Mutating a helical minibinder against a C_GCAxxG_C_C family protein

The target, a C_GCAxxG_C_C family protein: MSRVQDAVGIFEQGFSCSQAVLTAFSESLGLDREKALKISQPFGGGMASLGMTCGAVTGAMLAIGLKYGRTRPEDEEAKQKTYRLVRELLRRFEGRHGSVVCRDLIGVDLSAPDGHKLGAERGVFVNLCPGFVADAAQILEEIL

The starting 72-residue minibinder: DEIEEVERAIRRAKRQVAYLEEMLEEALANPEKYPSPEKYEKRVASLIATIDYMQSRIAIDEARLAKLRAQQ

Structure prediction before any mutation:
């Protein structure tokens, strides 16, 4: 629960979904806050505001990799474990929300000319996205 | 298939509405957790606006689904 609250708090400070989820776990996994924020930032807005995979999900993938990722190409056990955990994350997240894709989740395509303005006017970043961050962090607490 | 895609979108939007309604219920039950009446009213209005938006999406998709099913 504390990591879930941490992730939501980071998101509510104005960081992206991906920064919020990774950064809530990263220091306990050996990556300092500044580096965690930097490496996760490009995944915001569903990958550079293209409305693709939700940043909460990609931030969780980075956390899985940080803990279990292979560092030698022959380490098949680490590769398979990380893929299994990512598939489980995706299954749980998609089961709850019906998609892992940002534009599906919020009903607004952030890559469209007025996407950010419409999202803000409809309250989706304030009222929907914190739930995606919380759920991704909760799944991480259960599978890491 | 297009019918299945619309059905999934409706289910997704309904789940999101249920989540938003829980948040609204929590806010209405706990006005004292807010620093001012203005912040409380803004939070409640924001949640209602998002719920209304999501309900309009559901209505549009339900009408589309009915039209697609009538064409089969």
């Amino acid at each position: 629960m504390s990591r879930v609250q941490d992730a939501v708090g980071i998101f509510e400070q104005g960081f992206s979904c991906s920064q919020a989820v990774l950064t809530a776990f990263s220091e306990s996994l050996g990556l300092d806050r500044e580096k965690a924020l930097k490496i996760s930032q490009p995944f915001g807005g569903g990958m550079a505001s293209l409305g693709m995979t939700c940043g909460a999900v990609t931030g969780a993938m980075l956390a899985i990799g940080l803990k279990y990722g292979r560092t030698r190409p022959e380490d098949e056990e680490a590769k398979q474990k990380t893929y299994r955990l990512v598939r489980e994350l995706l299954r749980r997240f998609e089961g709850r929300h019906g998609s892992v894709v940002c534009r599906d989740l919020i009903g607004v395509d952030l890559s469209a000319p007025d996407g950010h303005k419409l999202g803000a006017e409809r309250g989706v970043f304030v009222n929907l996205c914190p739930g995606f961050v919380a759920d991704a962090a909760q799944i991480l607490e259960e599978i890491l | 298939d297009e019918i299945e895609e619309v059905e999934r979108a409706i289910r997704r939007a309904k789940r999101q509405v249920a989540y938003l309604e829980e948040m609204l219920e929590e806010a209405l039950a706990n006005p004292e957790k807010y620093p001012s009446p203005e912040k409380y009213e803004k939070r409640v209005a924001s949640l209602i606006a998002t719920i209304d938006y999501m309900q309009s999406r559901i209505a549009i998709d339900e009408a589309r689904l009915a039209k697609l099913r009538a064409q089969q």

The site spans two mostly helical stretches of the target, Arg96 to Val108 and Glu121 to Phe132, with loop residues including Gly98, Ser99 and Gly107. The binder faces it with its first and second helices. None of these binders has been made or assayed, so all structures and binding effects are predictions. Each mutant is built on, and compared with, the best design so far, called the current lead.

The first mutation is Y53W, in the binder's second helix. Tyr53 hydrogen-bonds to the target's Arg122 and Gly107 backbone, and rests against Arg122 and Val124. Following Y53W, predicted binding is essentially unaltered, and the starting design stays the lead. Tryptophan keeps only the packing against Arg122, which suggests that the tyrosine's hydrogen bonds are dispensable.

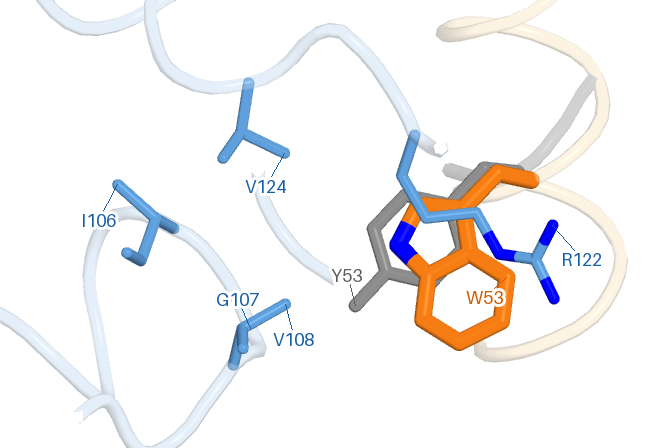
Y53W near the target's Gly107, Arg122 and Val124, with the old side chain gray, the new one orange and target residues blue. Only one of the repeated predictions is pictured each time, with dashes for its possible hydrogen bonds; some don't hold up in repeat predictions, and the text doesn't count them.

The next mutant combines R12T, L20F, T50Q and Y53G. In the first helix, Arg12 lies along target residues His97 to Ser99 and Asp104, and Leu20 against Asn127 and Leu128. In the second, Thr50 and Tyr53 both hydrogen-bond to Arg122, and Thr50 also to Asn127. When these mutations are applied, contact with the target should weaken greatly. No reliable bound structure emerges. Losing a ring while enlarging two other side chains may spoil the fit, but the effects cannot be separated.

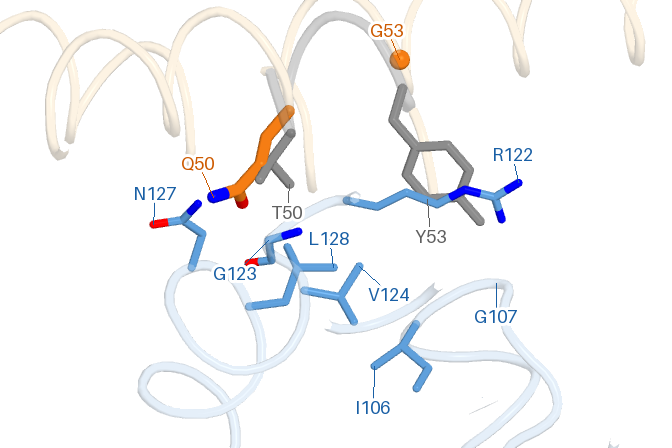
T50Q and Y53G, overlaid on the lead's pose, near target Arg122, Val124 and Asn127.

L47H replaces a second-helix leucine that leans on the target's Asn127. Versus the current lead, L47H is predicted to bind worse. Its placement is uncertain, but a flat, polar imidazole is probably a poor substitute for an aliphatic side chain here.

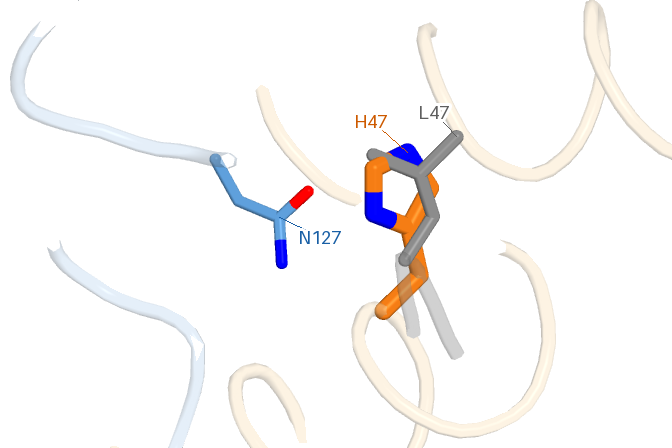
L47H beside target Asn127.

R43V changes the binder's Arg43, which hydrogen-bonds to the same Asn127. Following R43V, modelled binding is reduced, and the binding mode is unresolved. Valine is short and has no side-chain donor, so the loss of that bond is a likely cause.

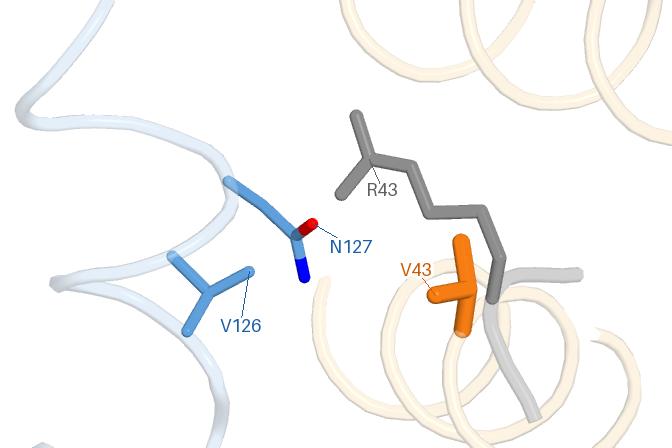
R43V beside target Val126 and Asn127.

S46G alters a second-helix serine that hydrogen-bonds to the target's Asn127 through both backbone and side chain. When S46G is applied, contact with the target should weaken. The model offers no dependable pose. Glycine lacks the hydroxyl and tends to loosen helices, and either effect could matter.

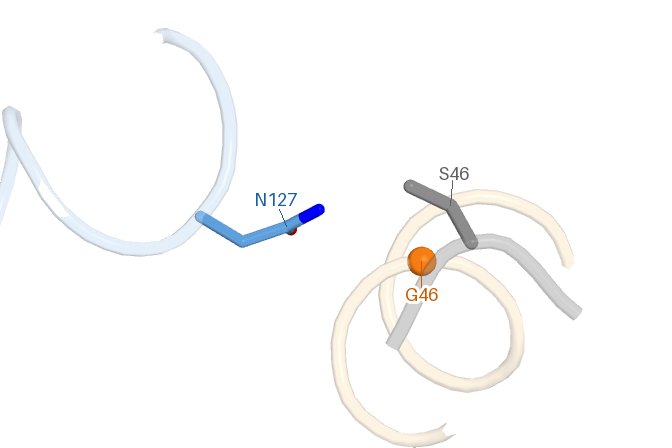
S46G beside target Asn127.

R12T is now tried alone. The binder's Arg12 stretches over the target's His97, Gly98, Ser99 and Asp104, hydrogen-bonding to the backbones of Gly98 and Asp104. Versus the current lead, R12T is predicted to bind far better, and it becomes the new lead. Threonine keeps the Gly98 bond and adds packing against Leu105. Nearby, the binder's Arg8 reaches Ser99 and forms a salt bridge with Asp104, and its Arg15 bonds to the Gly95 backbone, while Gln16 loses its bond to Leu105. The shorter side chain may let neighboring arginines settle onto the target. The earlier loss with R12T thus probably came from its companions.

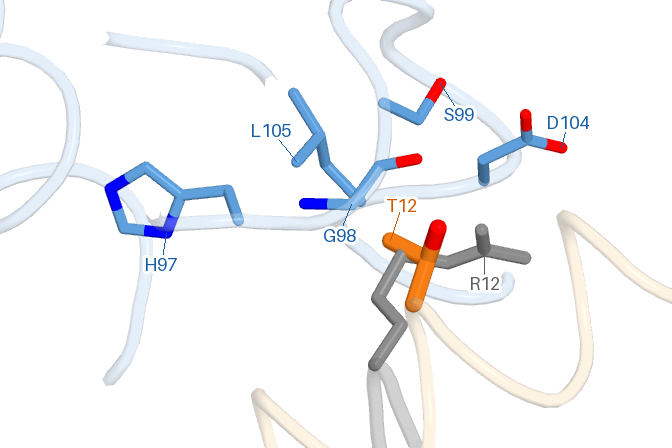
R12T among target His97, Gly98, Ser99, Asp104 and Leu105.

The next mutant carries T12R, L47I, Y53F and M54K. Thr12 sits by the target's Gly98, Leu47 touches Asn127, and Met54 lies on Ile106 and Gly107. Tyr53 bonds to the Gly107 backbone and covers a patch including Val108, Leu118, Arg122 and Val124. Following these mutations, predicted binding is enhanced, and all four are carried forward.

Phe53 covers most of that patch without a hydroxyl, Lys54 donates a hydrogen bond to the Ile106 backbone, and Ile47 only grazes Asn127. Arg12 regains its original contacts and keeps Leu105, while the recent Arg8 and Arg15 interactions disappear. The binder's Gln16 bonds to Leu105 again, Met23 meets Asn127, and Thr50 adds a bond to the Gly123 backbone. No single mutation can take the credit, and the best residue at position 12 may depend on the rest of the interface.

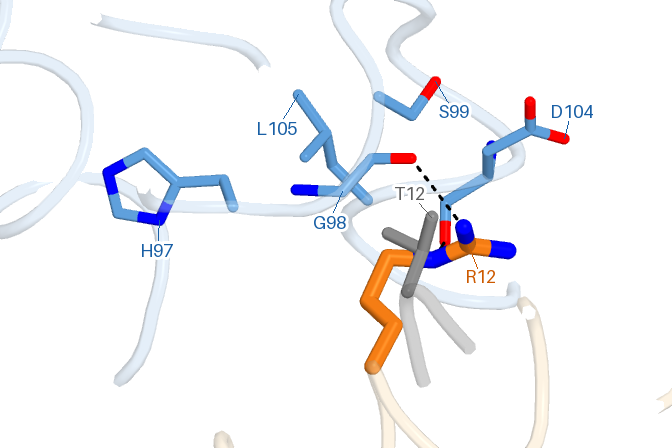
T12R among target His97, Gly98, Ser99, Asp104 and Leu105.

R15H, L20I, M23A and T50G come next. The binder's Arg15 skims target Arg96 to Gly98, Leu20 and Met23 lie against Asn127, and Thr50 bonds to Asn127 and the backbones of Arg122 and Gly123. When this set is applied, contact with the target should weaken sharply. No trustworthy complex results. Trimming positions 23 and 50 plausibly strips away support around Asn127.

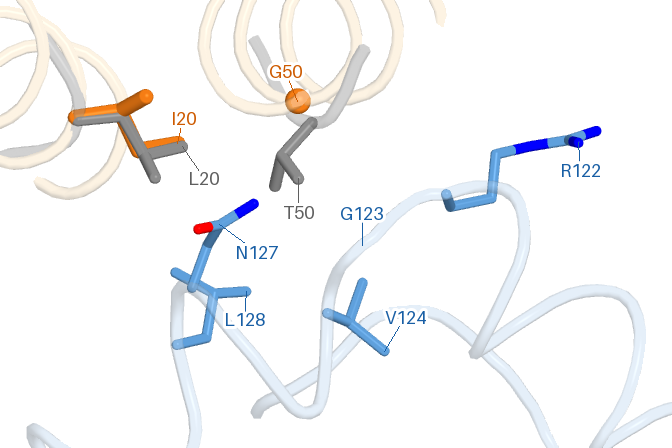
T50G and L20I, overlaid on the lead's pose, near target Arg122, Asn127 and Leu128.

Another mutant combines Q16F, Y19M, I47K and F53L. Gln16 bonds to the target's Leu105 backbone and touches Leu128, Tyr19 and Ile47 brush Asn127, and Phe53 covers the patch around Val108 and Val124. Versus the current lead, this mutant is expected to bind far worse, and its pose is undetermined. Phenylalanine cannot make glutamine's hydrogen bond, and leucine offers less surface than a ring, so several losses may add up.

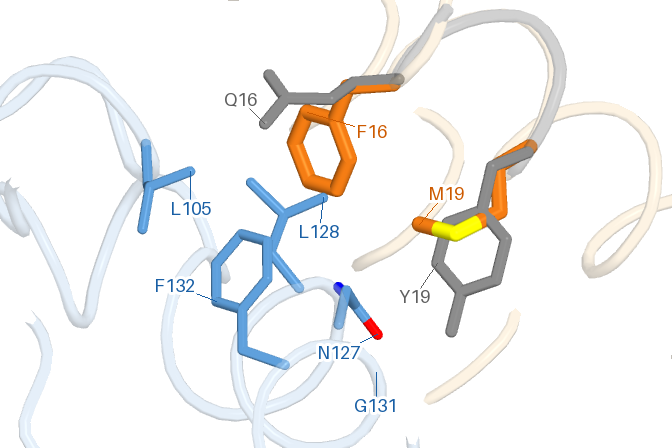
Q16F and Y19M, overlaid on the lead's pose, near target Leu105, Leu128 and Phe132.

R15E, L20I, R43N and T50V change the binder's Arg15, at the interface's edge near target His97, and three residues that contact Asn127. Following these mutations, computed binding is greatly reduced, with no convincing docked structure. Valine has threonine's shape without its hydroxyl, and asparagine is much shorter than arginine, so lost hydrogen bonds are a reasonable suspect.

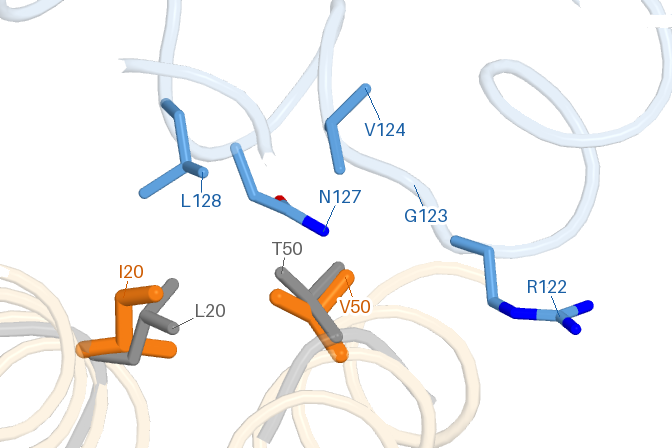
T50V and L20I, overlaid on the lead's pose, near target Gly123, Asn127 and Leu128.

S46R, I47L, T50I and F53M all fall in the second helix. Ser46 and Thr50 hydrogen-bond to the target's Asn127, Ile47 grazes it, and Phe53 lies against Arg122 and Val124. When they are applied, contact with the target should weaken markedly. The new contacts cannot be read reliably. Leucine was present at 47 in earlier leads, so exchanging two small hydroxyl residues for larger ones seems more suspect.

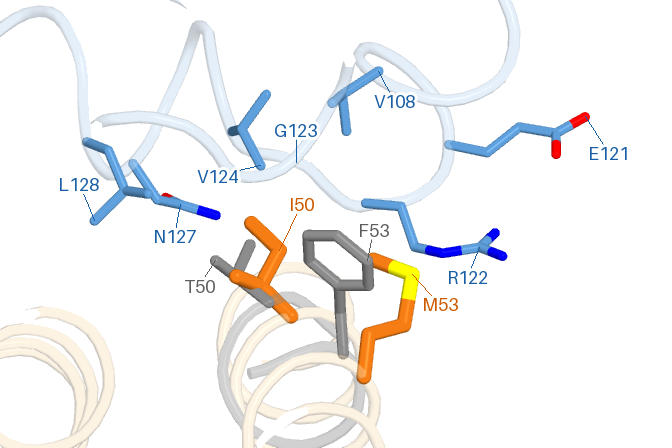
T50I and F53M, overlaid on the lead's pose, near target Val108, Arg122 and Asn127.

The next set is A49Y, T50V, F53Y and K54R. Ala49 lightly touches the target's Glu121 and Arg122, Thr50 and Phe53 also meet Arg122, and Lys54 bonds to the Ile106 backbone. Versus the current lead, the mutant is predicted to bind far worse, and it finds no clear pose. Tyrosine at 53 was tolerated earlier, so the missing hydroxyl at 50 or the added bulk at 49 is a likelier cause.

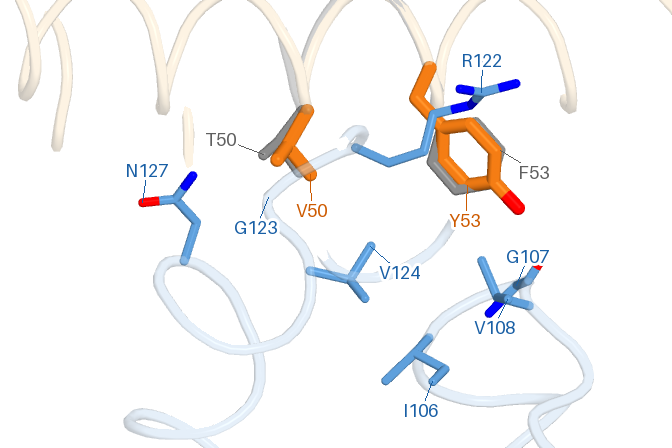
T50V and F53Y, overlaid on the lead's pose, near target Gly107, Arg122 and Asn127.

R15D, Y19Q, I47Q and T50V alter three binder residues in only light contact with the target, along with Thr50, which links the target's Arg122, Gly123 and Asn127. Following these mutations, predicted binding is strongly reduced, and the complex is again poorly defined. The recurrence of T50V points toward that hydroxyl, though without isolating it.

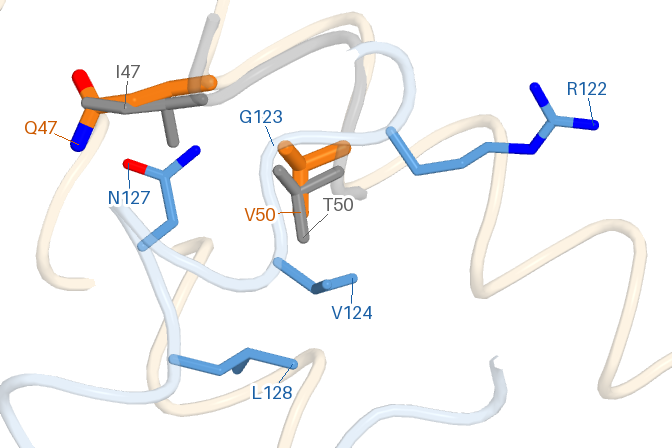
T50V and I47Q, overlaid on the lead's pose, near target Arg122, Gly123 and Asn127.

E25A changes a first-helix glutamate that has no lasting contact with the target. When E25A is applied, the predicted interaction should persist about unchanged, and the lead is retained. Alanine makes no lasting contact either, and it suits a helix, so the position probably matters little.

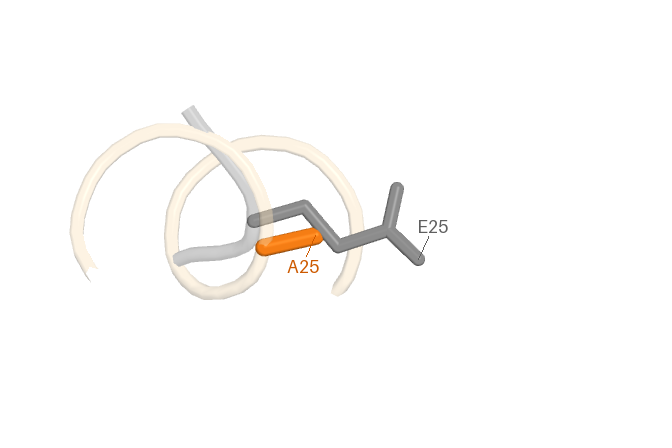
E25A, with no target residue close enough to be drawn.

T50Y changes only the binder's Thr50, which nestles against the target's Asn127 and Leu128 and hydrogen-bonds to Arg122, Gly123 and Asn127. Versus the current lead, T50Y is predicted to bind far worse. No credible pose remains. Tyrosine has a hydroxyl too, but at the far end of a large ring. Since every replacement here has accompanied a large loss, the position appears to need both threonine's compact shape and its closely held hydroxyl.

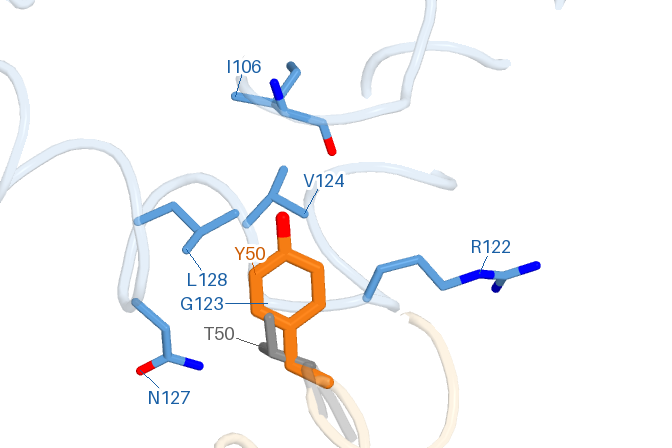
T50Y, overlaid on the lead's pose, near target Arg122, Gly123, Asn127 and Leu128.

The next mutant carries E5A, A13N, A49T and I60D. Ala49 just reaches the target's Glu121 and Arg122, while Glu5, Ala13 and Ile60 make no persistent contact. Following these mutations, modelled binding is enhanced, and this mutant becomes the current lead. Thr49 now rests against Arg122, and the other three still lack steady contacts. The binder's Lys54 gains a bond to the Leu105 backbone, while Arg12 loses its bond to Gly98. Threonine may fill a small gap, but indirect effects of the other mutations could matter as much.

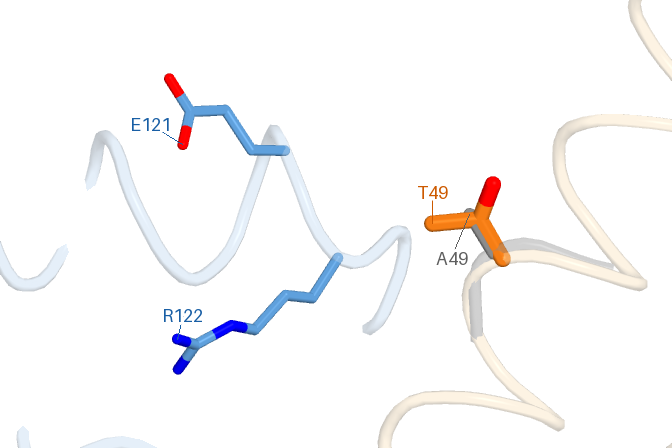
A49T beside target Glu121 and Arg122.

R15I, Y19R, R43Q and F53M follow. Arg15 skirts the target's His97, Tyr19 now lies on Leu128, Arg43 bonds to Asn127, and Phe53 covers Val108 and Val124. When these mutations are applied, contact with the target should weaken severely. The model cannot place the binder with confidence. Losing two rings from largely nonpolar surfaces may contribute, as may the shorter, uncharged residue at 43.

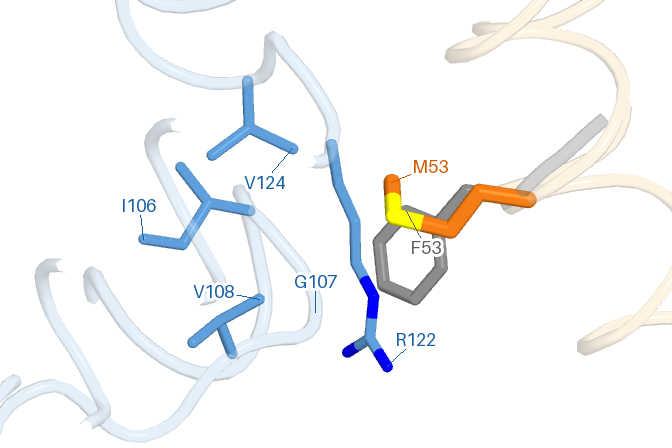
F53M, overlaid on the lead's pose, near target Val108, Arg122 and Val124.

E22R, M23L, E25A and R43K involve two binder glutamates without steady target contacts, plus Met23, which touches the target's Asn127, and Arg43, which hydrogen-bonds to it. Versus the current lead, this mutant is predicted to bind about equally well, and it is not adopted. Leu23 preserves the packing and Lys43 the hydrogen bond, while positions 22 and 25 stay uninvolved. Lysine, unlike valine, is a long, charged donor, which probably explains its tolerance.

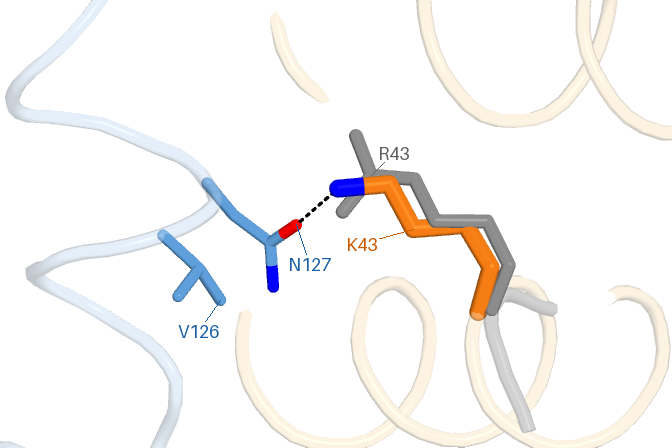
R43K beside target Val126 and Asn127.

The best design overall carries E5A, A13N, L47I, A49T, Y53F, M54K and I60D, with Arg12 restored. It is predicted to bind far better than the starting design, through a confidently modelled interface.

Its sequence is: DEIEAVERAIRRNKRQVAYLEEMLEEALANPEKYPSPEKYEKRVASIITTIDFKQSRIADDEARLAKLRAQQ

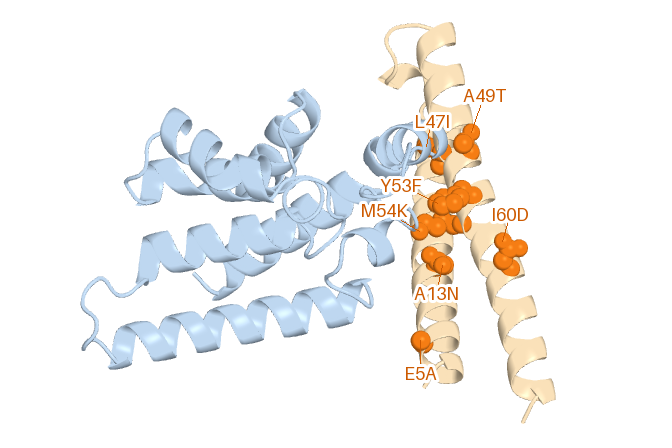
The final complex, with the target pale blue, the binder pale orange and side chains that differ from the start as orange spheres.

The predictions favor a binder that surrounds the target's Asn127. Thr50 appears most demanding, bonding to that residue and to the backbones of Arg122 and Gly123. It is supported by a small hydroxyl residue at binder position 46, a long, positive donor at 43, and nonpolar side chains at 20, 23 and 47. An aromatic ring at 53 suits the patch formed by the target's Gly107, Val108, Arg122 and Val124, with Thr49 alongside and Tyr19 on Leu128. Exposed target backbone from Asp104 to Ile106 takes hydrogen bonds from the binder's Arg12, Gln16 and Lys54, although threonine can also serve at 12. The predictions argue against replacing Thr50, against glycine at 46, valine at 43 or histidine at 47, and against changing the chemistry of several residues around Asn127 at once.